# Reading a nanobody interface with a CheX-like protein

The target is a bacterial chemotaxis phosphatase CheX-like domain-containing protein: MRHSVQEQLCSTFSEVVEKLTFMFGEVVPKDEARAPGRLFTQASMSFTGDLAGTLSVAVPSDTTAEIAANILGIEPEDIESEAMMNDALAEMLNVVCGHVIMAMVGADADFQLQTPVTDYVSEQQYDHMMASDDYATLLLDENPVFLGLILES

The starting binder is a 120-residue nanobody: QLQLVETGGGLVKPGGSLRLSCVVSGFYVAVVNMAWVRQAPGKELEWVSDINPLNGEIYYADSVKGRFTISTDNAKNTLYLQMSSLKPEDTAVYYCARLRQNDRHSVKMWGQGTQVTVSS

The predicted pose of the binder on its target:
């Protein structure tokens, strides 16, 4: 992914996430986001139209309750299930995706979003995200986050 | 807002060179198909060149192949047309164009154009 595209992705992600969760993102080099052995949850989705591709976000699984609670406007102890946490992460990604597309191809963009899918990140996927230029790394309130964008030609 | 601004046109002698620039606002040239299209006085529009930034595919009209080069500078969000070995037949208004993603010869947005005049 080209440098200017990744910068726009990270800027848009941080702006949307701050508004939804009150958590602050900072883009960091890969080695500053290194978290071997930490379990991550990934949400991913595809989109078509004026821009086509796949967007994904991976957060430490132990932060999904806080993210969900912030999005829902409730306390973390009031989160009732893993499904509720995953749904909140998916909704966050859905909002980010729409803003990313419009930031890249304009506010009048015509596009369709697929429903996000959530899953745990395997060791193989973690290694891939650390090695691939398709993934940016951020600290979100000091927690490592992977943000991936793959565009189709 | 959404804008395409062409510059770099002017008067040049046959055999000369010019570089046209198109500064883009409101979307990223790094992800959008772009074109140069020209119109000579009293003539129909002629497709000169286009570029797909995601896969790197470039098209040139036969009349300009080998003489013109399309490129982008993503940091400046600018599309270029480098023109060399210019001929009187290249005299035209040159337009920067944003193309629709799923129809490469369908223009979504036009610039205002810049005049190129090749004259002895």
């Amino acid at each position: 992914m080209r440098h200017s595209v990744q910068e726009q992705l990270c800027s848009t992600f941080s702006e949307v996430v701050e508004k939804l969760t009150f958590m602050f993102g900072e883009v960091v080099p890969k080695d500053e986001a290194r978290a071997p052995g930490r379990l991550f949850t990934q949400a991913s989705m595809s989109f078509t139209g004026d821009l086509a591709g796949t967007l994904s976000v991976a957060v430490p699984s132990d932060t999904t309750a806080e993210i969900a609670a912030n999005i829902l406007g409730i306390e973390p102890e009031d989160i009732e299930s893993e499904a509720m946490m995953n749904d909140a992460l998916a909704e966050m990604l859905n909002v980010v995706c729409g803003h990313v597309i419009m930031a890249m191809v304009g506010a009048d963009a015509d596009f369709q979003l697929q429903t996000p899918v959530t899953d745990y990140v395997s060791e193989q996927q973690y290694d891939h995200m650390m090695a691939s230029d398709d993934y940016a790394t951020l600290l979100l309130d000091e927690n490592p986050v992977f943000l991936g964008l793959i565009l189709e030609s | 807002q959404l804008q395409l601004v062409e510059t770099g046109g002017g008067l040049v002698k046959p055999g000369g060179s010019l570089r046209l620039s198109c500064v883009v606002s409101g979307f990223y040239v790094a992800v959008v198909n772009m074109a140069w299209v020209r119109q000579a006085p009293g003539k129909e529009l002629e497709w000169v060149s286009d570029i797909n930034p995601l896969n790197g595919e470039i098209y040139y009209a036969d009349s300009v192949k080998g003489r013109f080069t399309i490129s982008t500078d993503n940091a400046k969000n600018t599309l270029y047309l480098q023109m060399s070995s210019l001929k009187p037949e290249d005299t035209a208004v040159y337009y920067c164009a944003r193309l629709r993603q799923n129809d490469r010869h369908s223009v979504k947005m036009w610039g205002q154009g810049t005049q190129v005049t090749v004259s002895s």

The site combines a hydrophobic patch (target L51, M104, V105 and L151), a helix bearing S4, V5 and Q8, and loops with the acidic D50 and D108. At the start, the binder's CDR1 covers the patch, CDR2 lies near the target's C-terminal S153, and CDR3 reaches target D50 and V105. Numbering runs sequentially along each chain and follows no antibody scheme. All structures and outcomes here are computed predictions, untested by experiment.

## 1. R98N and K108N

Is binding lost with R98N and K108N? Yes, predicted binding declines sharply.

In the parent sequence, meaning the best design so far, these CDR3 residues both reach the target. Binder R98 hydrogen-bonds to the backbone of target V105, and binder K108 forms a salt bridge with target D50. The variant has no reliable bound structure. Short, neutral asparagines probably cannot replace these links, though the cost cannot be divided between the two mutations.

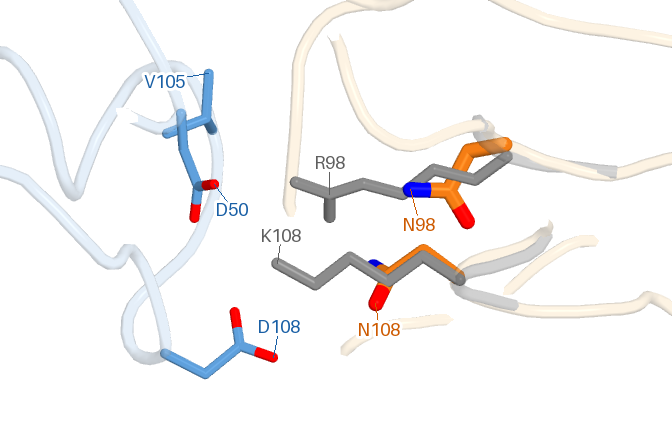
K108N and R98N are laid onto the parent's pose near target D50, V105 and D108, with old side chains gray, new ones orange and target residues blue. These views use one predicted model apiece and draw its polar contacts as dashes; the description keeps to bonds found in a majority of the models.

## 2. F27V

Will F27V let the binder engage the target more strongly? No, it is predicted to engage far less strongly.

Binder F27, in CDR1, rests against target V105. With valine there, the binder cannot be placed with confidence. Valine is still hydrophobic, so the result suggests that this position also needs the reach or broad face of the ring.

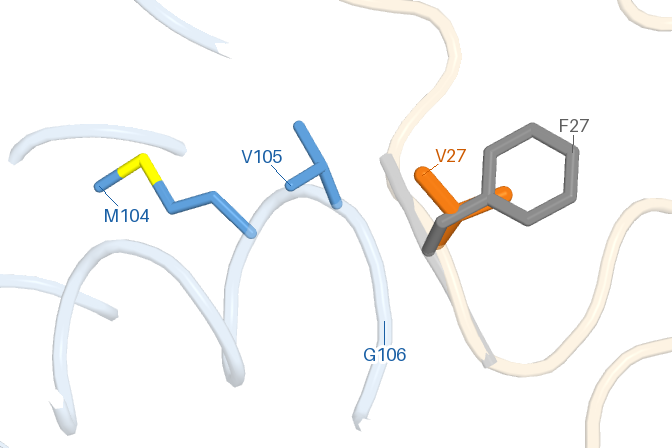
F27V is overlaid on the parent's pose beside target M104, V105 and G106.

## 3. Q101R

What is the call on Q101R: keep, cut or indifferent? Keep; predicted binding improves greatly.

Binder Q101, in CDR3, lies against target D50, whereas arginine hydrogen-bonds to the backbone of neighboring G49. Its long side chain is well equipped to donate hydrogen bonds, and its positive charge plausibly suits this acidic loop. Q101R joins the parent sequence.

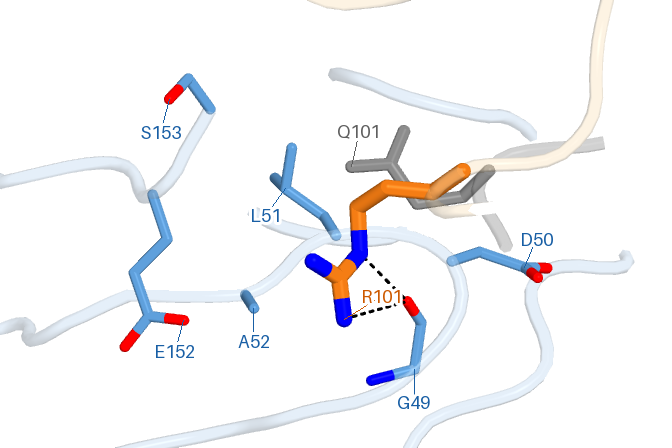
Q101R is shown with target G49, D50, L51, A52, E152 and S153.

## 4. Y28N and N33D

Which word fits binding with Y28N and N33D: stronger or weaker? Stronger, according to the prediction.

In CDR1, binder Y28 packs against and hydrogen-bonds to target Q8, while its backbone pairs with that of target M104. Asparagine keeps both hydrogen bonds and packs against M104, so the ring appears dispensable. Binder position 33 makes no lasting contact with the target before or after. The contacts do not reveal which mutation brings the gain, and both are carried forward.

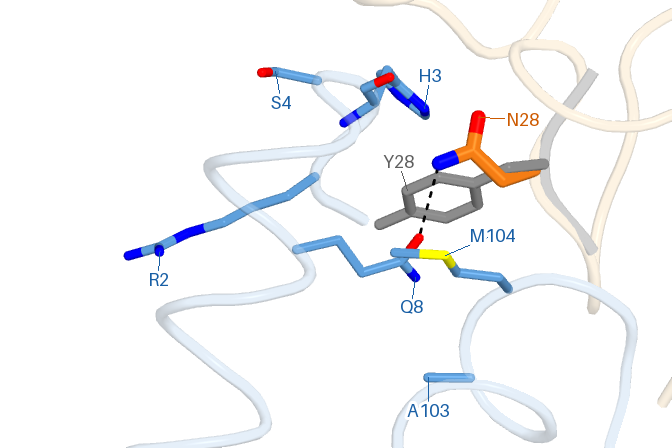
Y28N is shown among target residues including S4, Q8, A103 and M104.

## 5. G26P and V32Y

Does binding suffer with G26P and V32Y? Yes, it is predicted to fall steeply.

Both CDR1 residues only graze the target in the parent sequence, G26 at V105 and G106, and V32 at M104 and V105. No dependable complex emerges for the variant. Proline may restrict a backbone that needs glycine's freedom, or tyrosine may crowd the hydrophobic patch, but this pair cannot distinguish the two explanations.

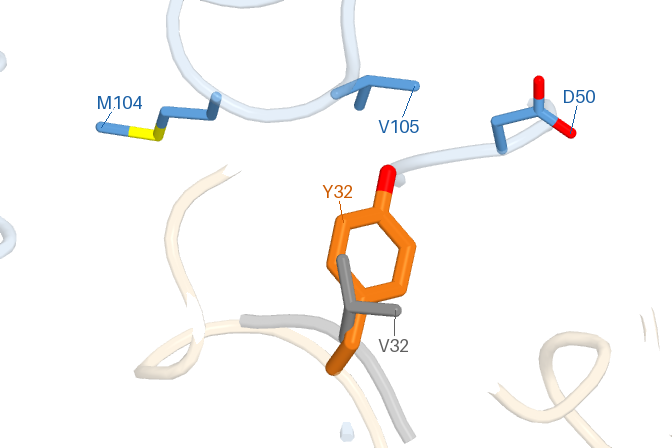
V32Y is shown near target D50, M104 and V105.

## 6. A30K and R98W

Will A30K and R98W give the binder a firmer hold? No, the modelled hold is much weaker.

Binder A30 lightly touches target V5, and binder R98 hydrogen-bonds to the backbone of target V105. Where the replacements would sit is uncertain. Lysine puts a long, charged chain in a place held by a methyl group, while tryptophan trades a flexible cation for a rigid ring system. Either could disturb the fit.

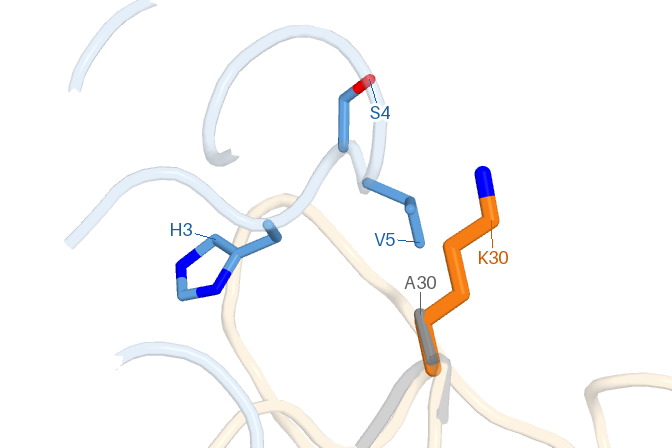
A30K is laid onto the parent's pose next to target H3, S4 and V5.

## 7. N28L and R98K

Are N28L and R98K a pair to keep, cut or shrug at? Keep them; computed binding improves.

At binder position 28, leucine gives up the hydrogen bond to target Q8 but packs against V5, Q8 and M104, and the backbone pairing with M104 survives. At position 98, lysine retains the bond to the backbone of target V105 and adds a salt bridge with target D108.

Elsewhere, binder framework residue L2 now meets target D108, and binder R101 and K108 gain hydrogen bonds to the backbones of target S153 and D108, respectively. Packing is lost between binder L54 and target L151, and between binder N55 and target S153. Broader hydrophobic contact at 28 and the added charge pair may both contribute. Both mutations enter the parent sequence.

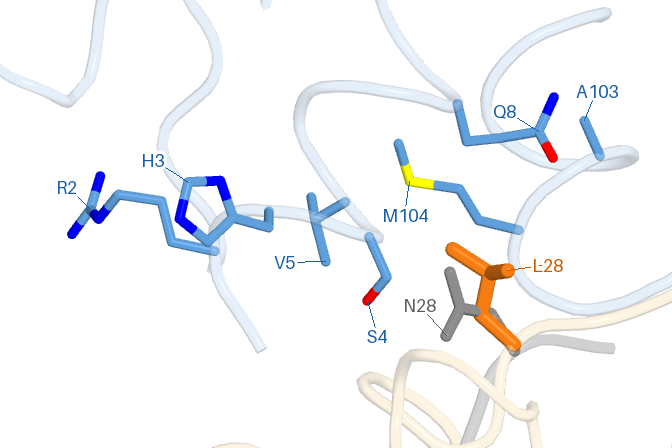
N28L is shown with target residues including S4, V5, Q8 and M104.

## 8. N55T and R101S

Is binding stronger or weaker with N55T and R101S? Much weaker, by prediction.

Binder position 55, in CDR2, skims target S153 with either side chain. The visible change is at 101, where arginine spans the backbones of target G49 and S153. Serine still packs against target D50 and bonds to its backbone, but makes neither of those links. Losing that span is a plausible cause, although N55T is not tested alone.

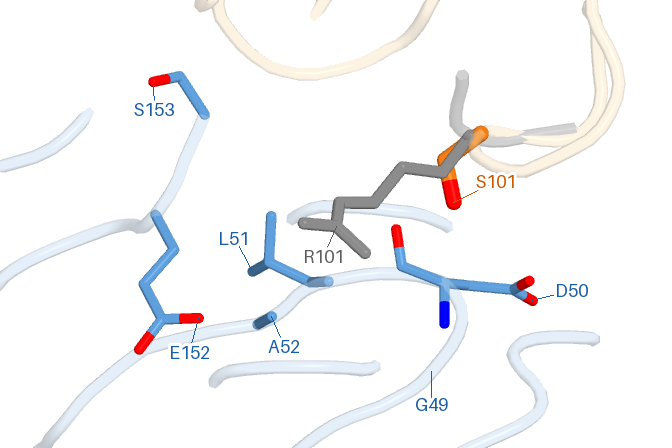
R101S is shown beside target G49 through A52, E152 and S153.

## 9. K108Y

Is binding lost with K108Y? Yes, a large decline is predicted.

Binder K108 forms salt bridges with both target D50 and target D108. Tyrosine packs against D108 and hydrogen-bonds to its side chain and backbone, yet has no charge to offer either acid. The binder also shifts, losing the contact of its L2 with target D108 and the bond from its R101 to target G49. Neutral contacts seem a poor substitute for a cation here.

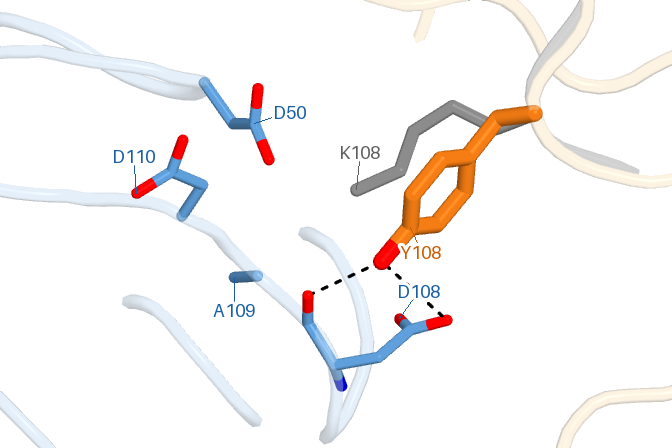
K108Y is shown with target D50, D108, A109 and D110.

## 10. K108E

Will K108E let the binder engage more strongly? No, far less strongly in the prediction.

This mutation reverses the charge of the residue that pairs with target D50 and D108, and no convincing bound arrangement is found. Repulsion among three carboxylates is a likely reason. Together with K108Y, the result points to a need for positive charge at binder position 108.

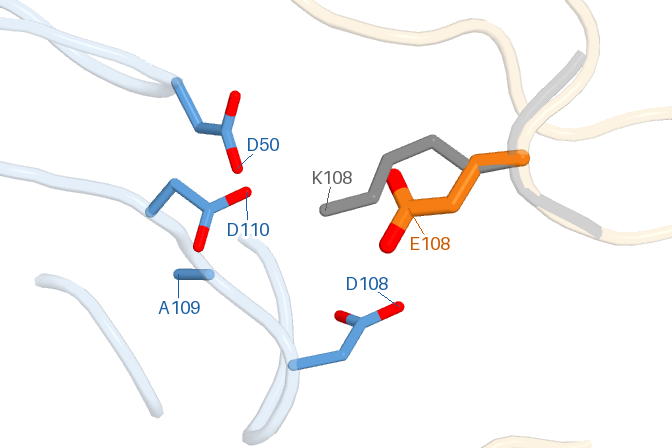
K108E is superimposed on the parent's pose by target D50, D108, A109 and D110.

## 11. A30S and V107I

What is the verdict on A30S and V107I: keep, cut or indifferent? Cut; expected binding worsens greatly.

Serine at binder position 30 brushes target S4 and V5 just as alanine does, and CDR3 position 107 has no steady target partner in either form. Binder R101, however, loses its hydrogen bond to the backbone of target G49. An indirect effect on CDR3 shape is possible, but the mutated residues' own contacts do not explain so large a drop.

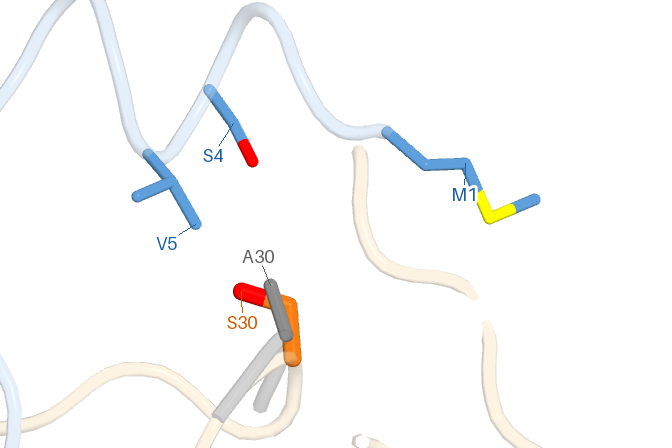
A30S is shown near target M1, S4 and V5.

## 12. G26H and R101S

Which describes binding with G26H and R101S: stronger or weaker? Weaker, and by a wide predicted margin.

Binder G26 sits at the fringe of target M102, A103 and G106, while binder R101 ties into target G49 and S153. The variant's placement is too uncertain to read contacts from. R101S has now appeared in two poor variants, which supports a role for arginine, but histidine's bulk at 26 could also be harmful.

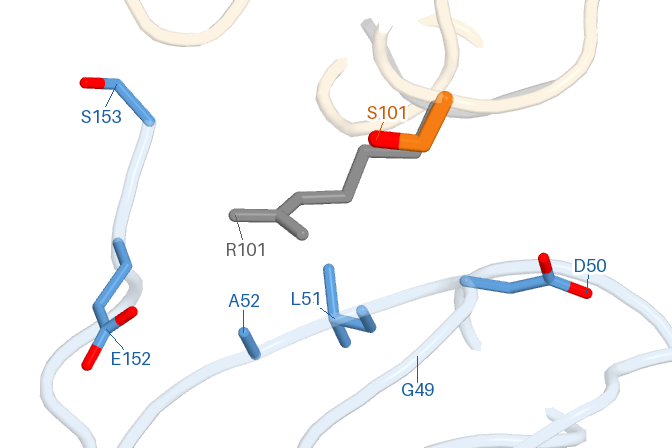
R101S is laid onto the parent's pose near target G49 through A52, E152 and S153.

## 13. A30S and K98R

Does binding drop with A30S and K98R? Yes, modelled binding drops heavily.

Binder A30 has only glancing contact with target S4 and V5, whereas binder K98 holds both the V105 backbone and D108 of the target. The variant yields no trustworthy pose. Arginine preserves the charge and is accommodated in earlier parents, though without that salt bridge. The present interface may fit lysine more closely, but A30S may share the blame.

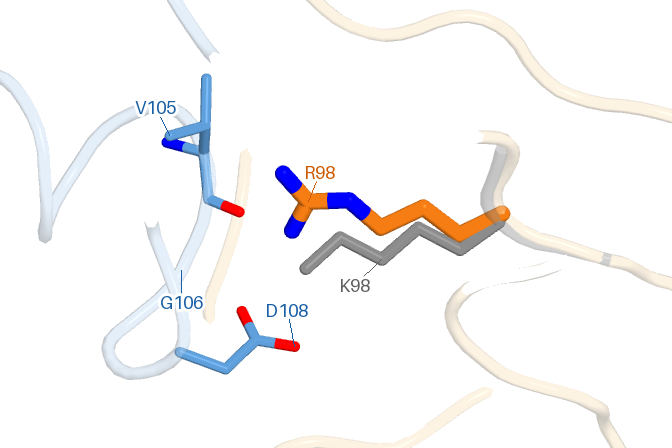
K98R is overlaid on the parent's pose beside target V105, G106 and D108.

## 14. L54T and K108R

Will L54T and K108R tighten the interaction? No, it is predicted to weaken.

Arginine at binder position 108 keeps both salt bridges and the bond to the backbone of target D108, and binder R101 gains a bond to the backbone of target E152. In CDR2, threonine only grazes target S153, where L54 packs against it. The loss may reflect that reduced packing or a subtler cost of the larger cation. It is milder than with K108Y or K108E, consistent with the value of the charge.

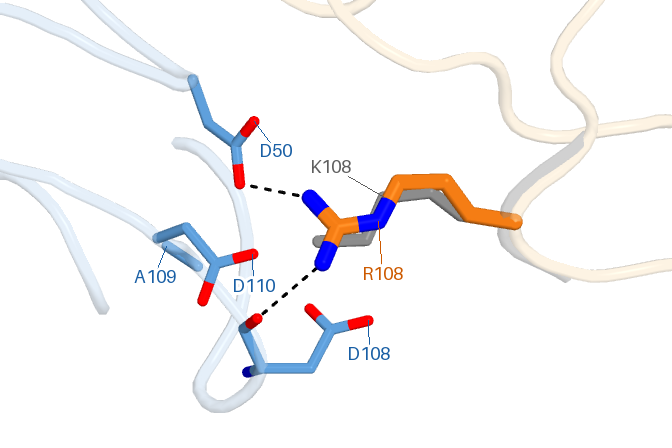
K108R is shown with target D50, D108, A109 and D110.

## 15. A30S

What is the call on A30S alone: keep, cut or indifferent? Cut; predicted binding worsens.

Binder A30 skims target S4 and V5, and serine skims only V5. That small difference explains little, though a hydroxyl may be costly to shield from water without a bonding partner. Because the decline is smaller than in trials 11 and 13, V107I and K98R each appear to add harm, at least alongside A30S.

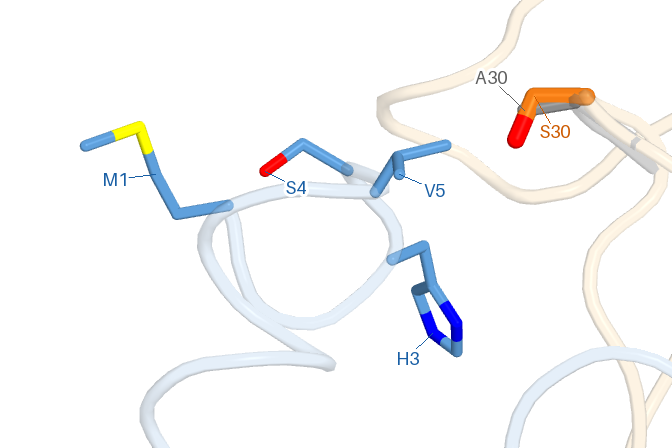
A30S is shown beside target M1, H3, S4 and V5.

## 16. K98R and R101P

Is the variant with K98R and R101P a stronger or weaker binder? A far weaker one, as computed.

Both mutations alter CDR3 anchors: K98 engages target V105 and D108, and R101 engages target G49, D50 and S153. The variant settles into no reliable complex. Proline cannot donate arginine's hydrogen bonds and may bend the loop, while K98R is already under suspicion. Their separate effects remain unresolved.

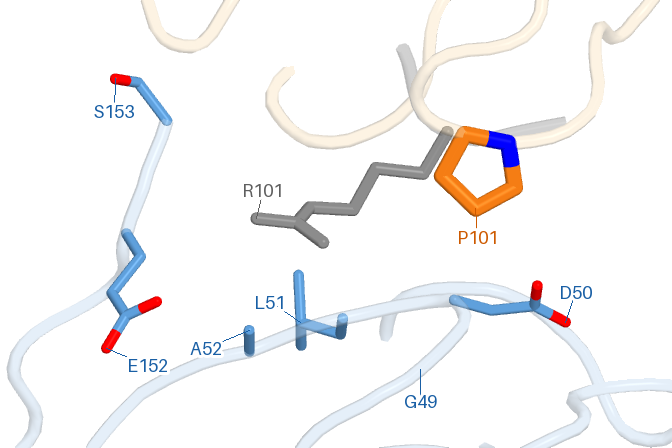
R101P is placed on the parent's pose near target G49 through A52, E152 and S153.

## What the target wants

The best design is the variant from trial 7, which differs from the start by Y28L, N33D, R98K and Q101R and is predicted to bind far better: QLQLVETGGGLVKPGGSLRLSCVVSGFLVAVVDMAWVRQAPGKELEWVSDINPLNGEIYYADSVKGRFTISTDNAKNTLYLQMSSLKPEDTAVYYCAKLRRNDRHSVKMWGQGTQVTVSS

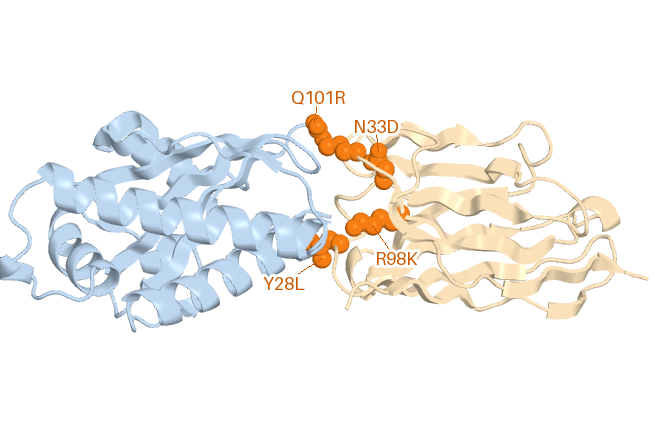
The final complex shows the target in pale blue and the binder in pale orange, with side chains that differ from the start as orange spheres.

In this confidently modelled interface, the predictions favor long, positively charged CDR3 side chains facing the acidic loops. Binder K98 pairs with target D108 and bonds to the V105 backbone, binder R101 spans the backbones of target G49 and S153, and binder K108 bridges target D50 and D108. Q101R is the only gain traced to a single mutation.

In CDR1, they favor hydrophobic coverage: an aromatic F27 and a compact V32 on target V105, V31 on target L51 and M104, and L28 on target V5, Q8 and M104, with its backbone bond to M104 intact. Binder L54 and L2 add packing against target S153 and D108, respectively.

The predictions disfavor shrinking binder F27 to valine, replacing A30 with serine, and neutralizing or reversing the charge at binder position 108. Paired mutations give less direct warnings against serine or proline at 101, replacing K98, and adding bulk at 26, 30, 32 or 107, even though those last positions make little or no contact with the target.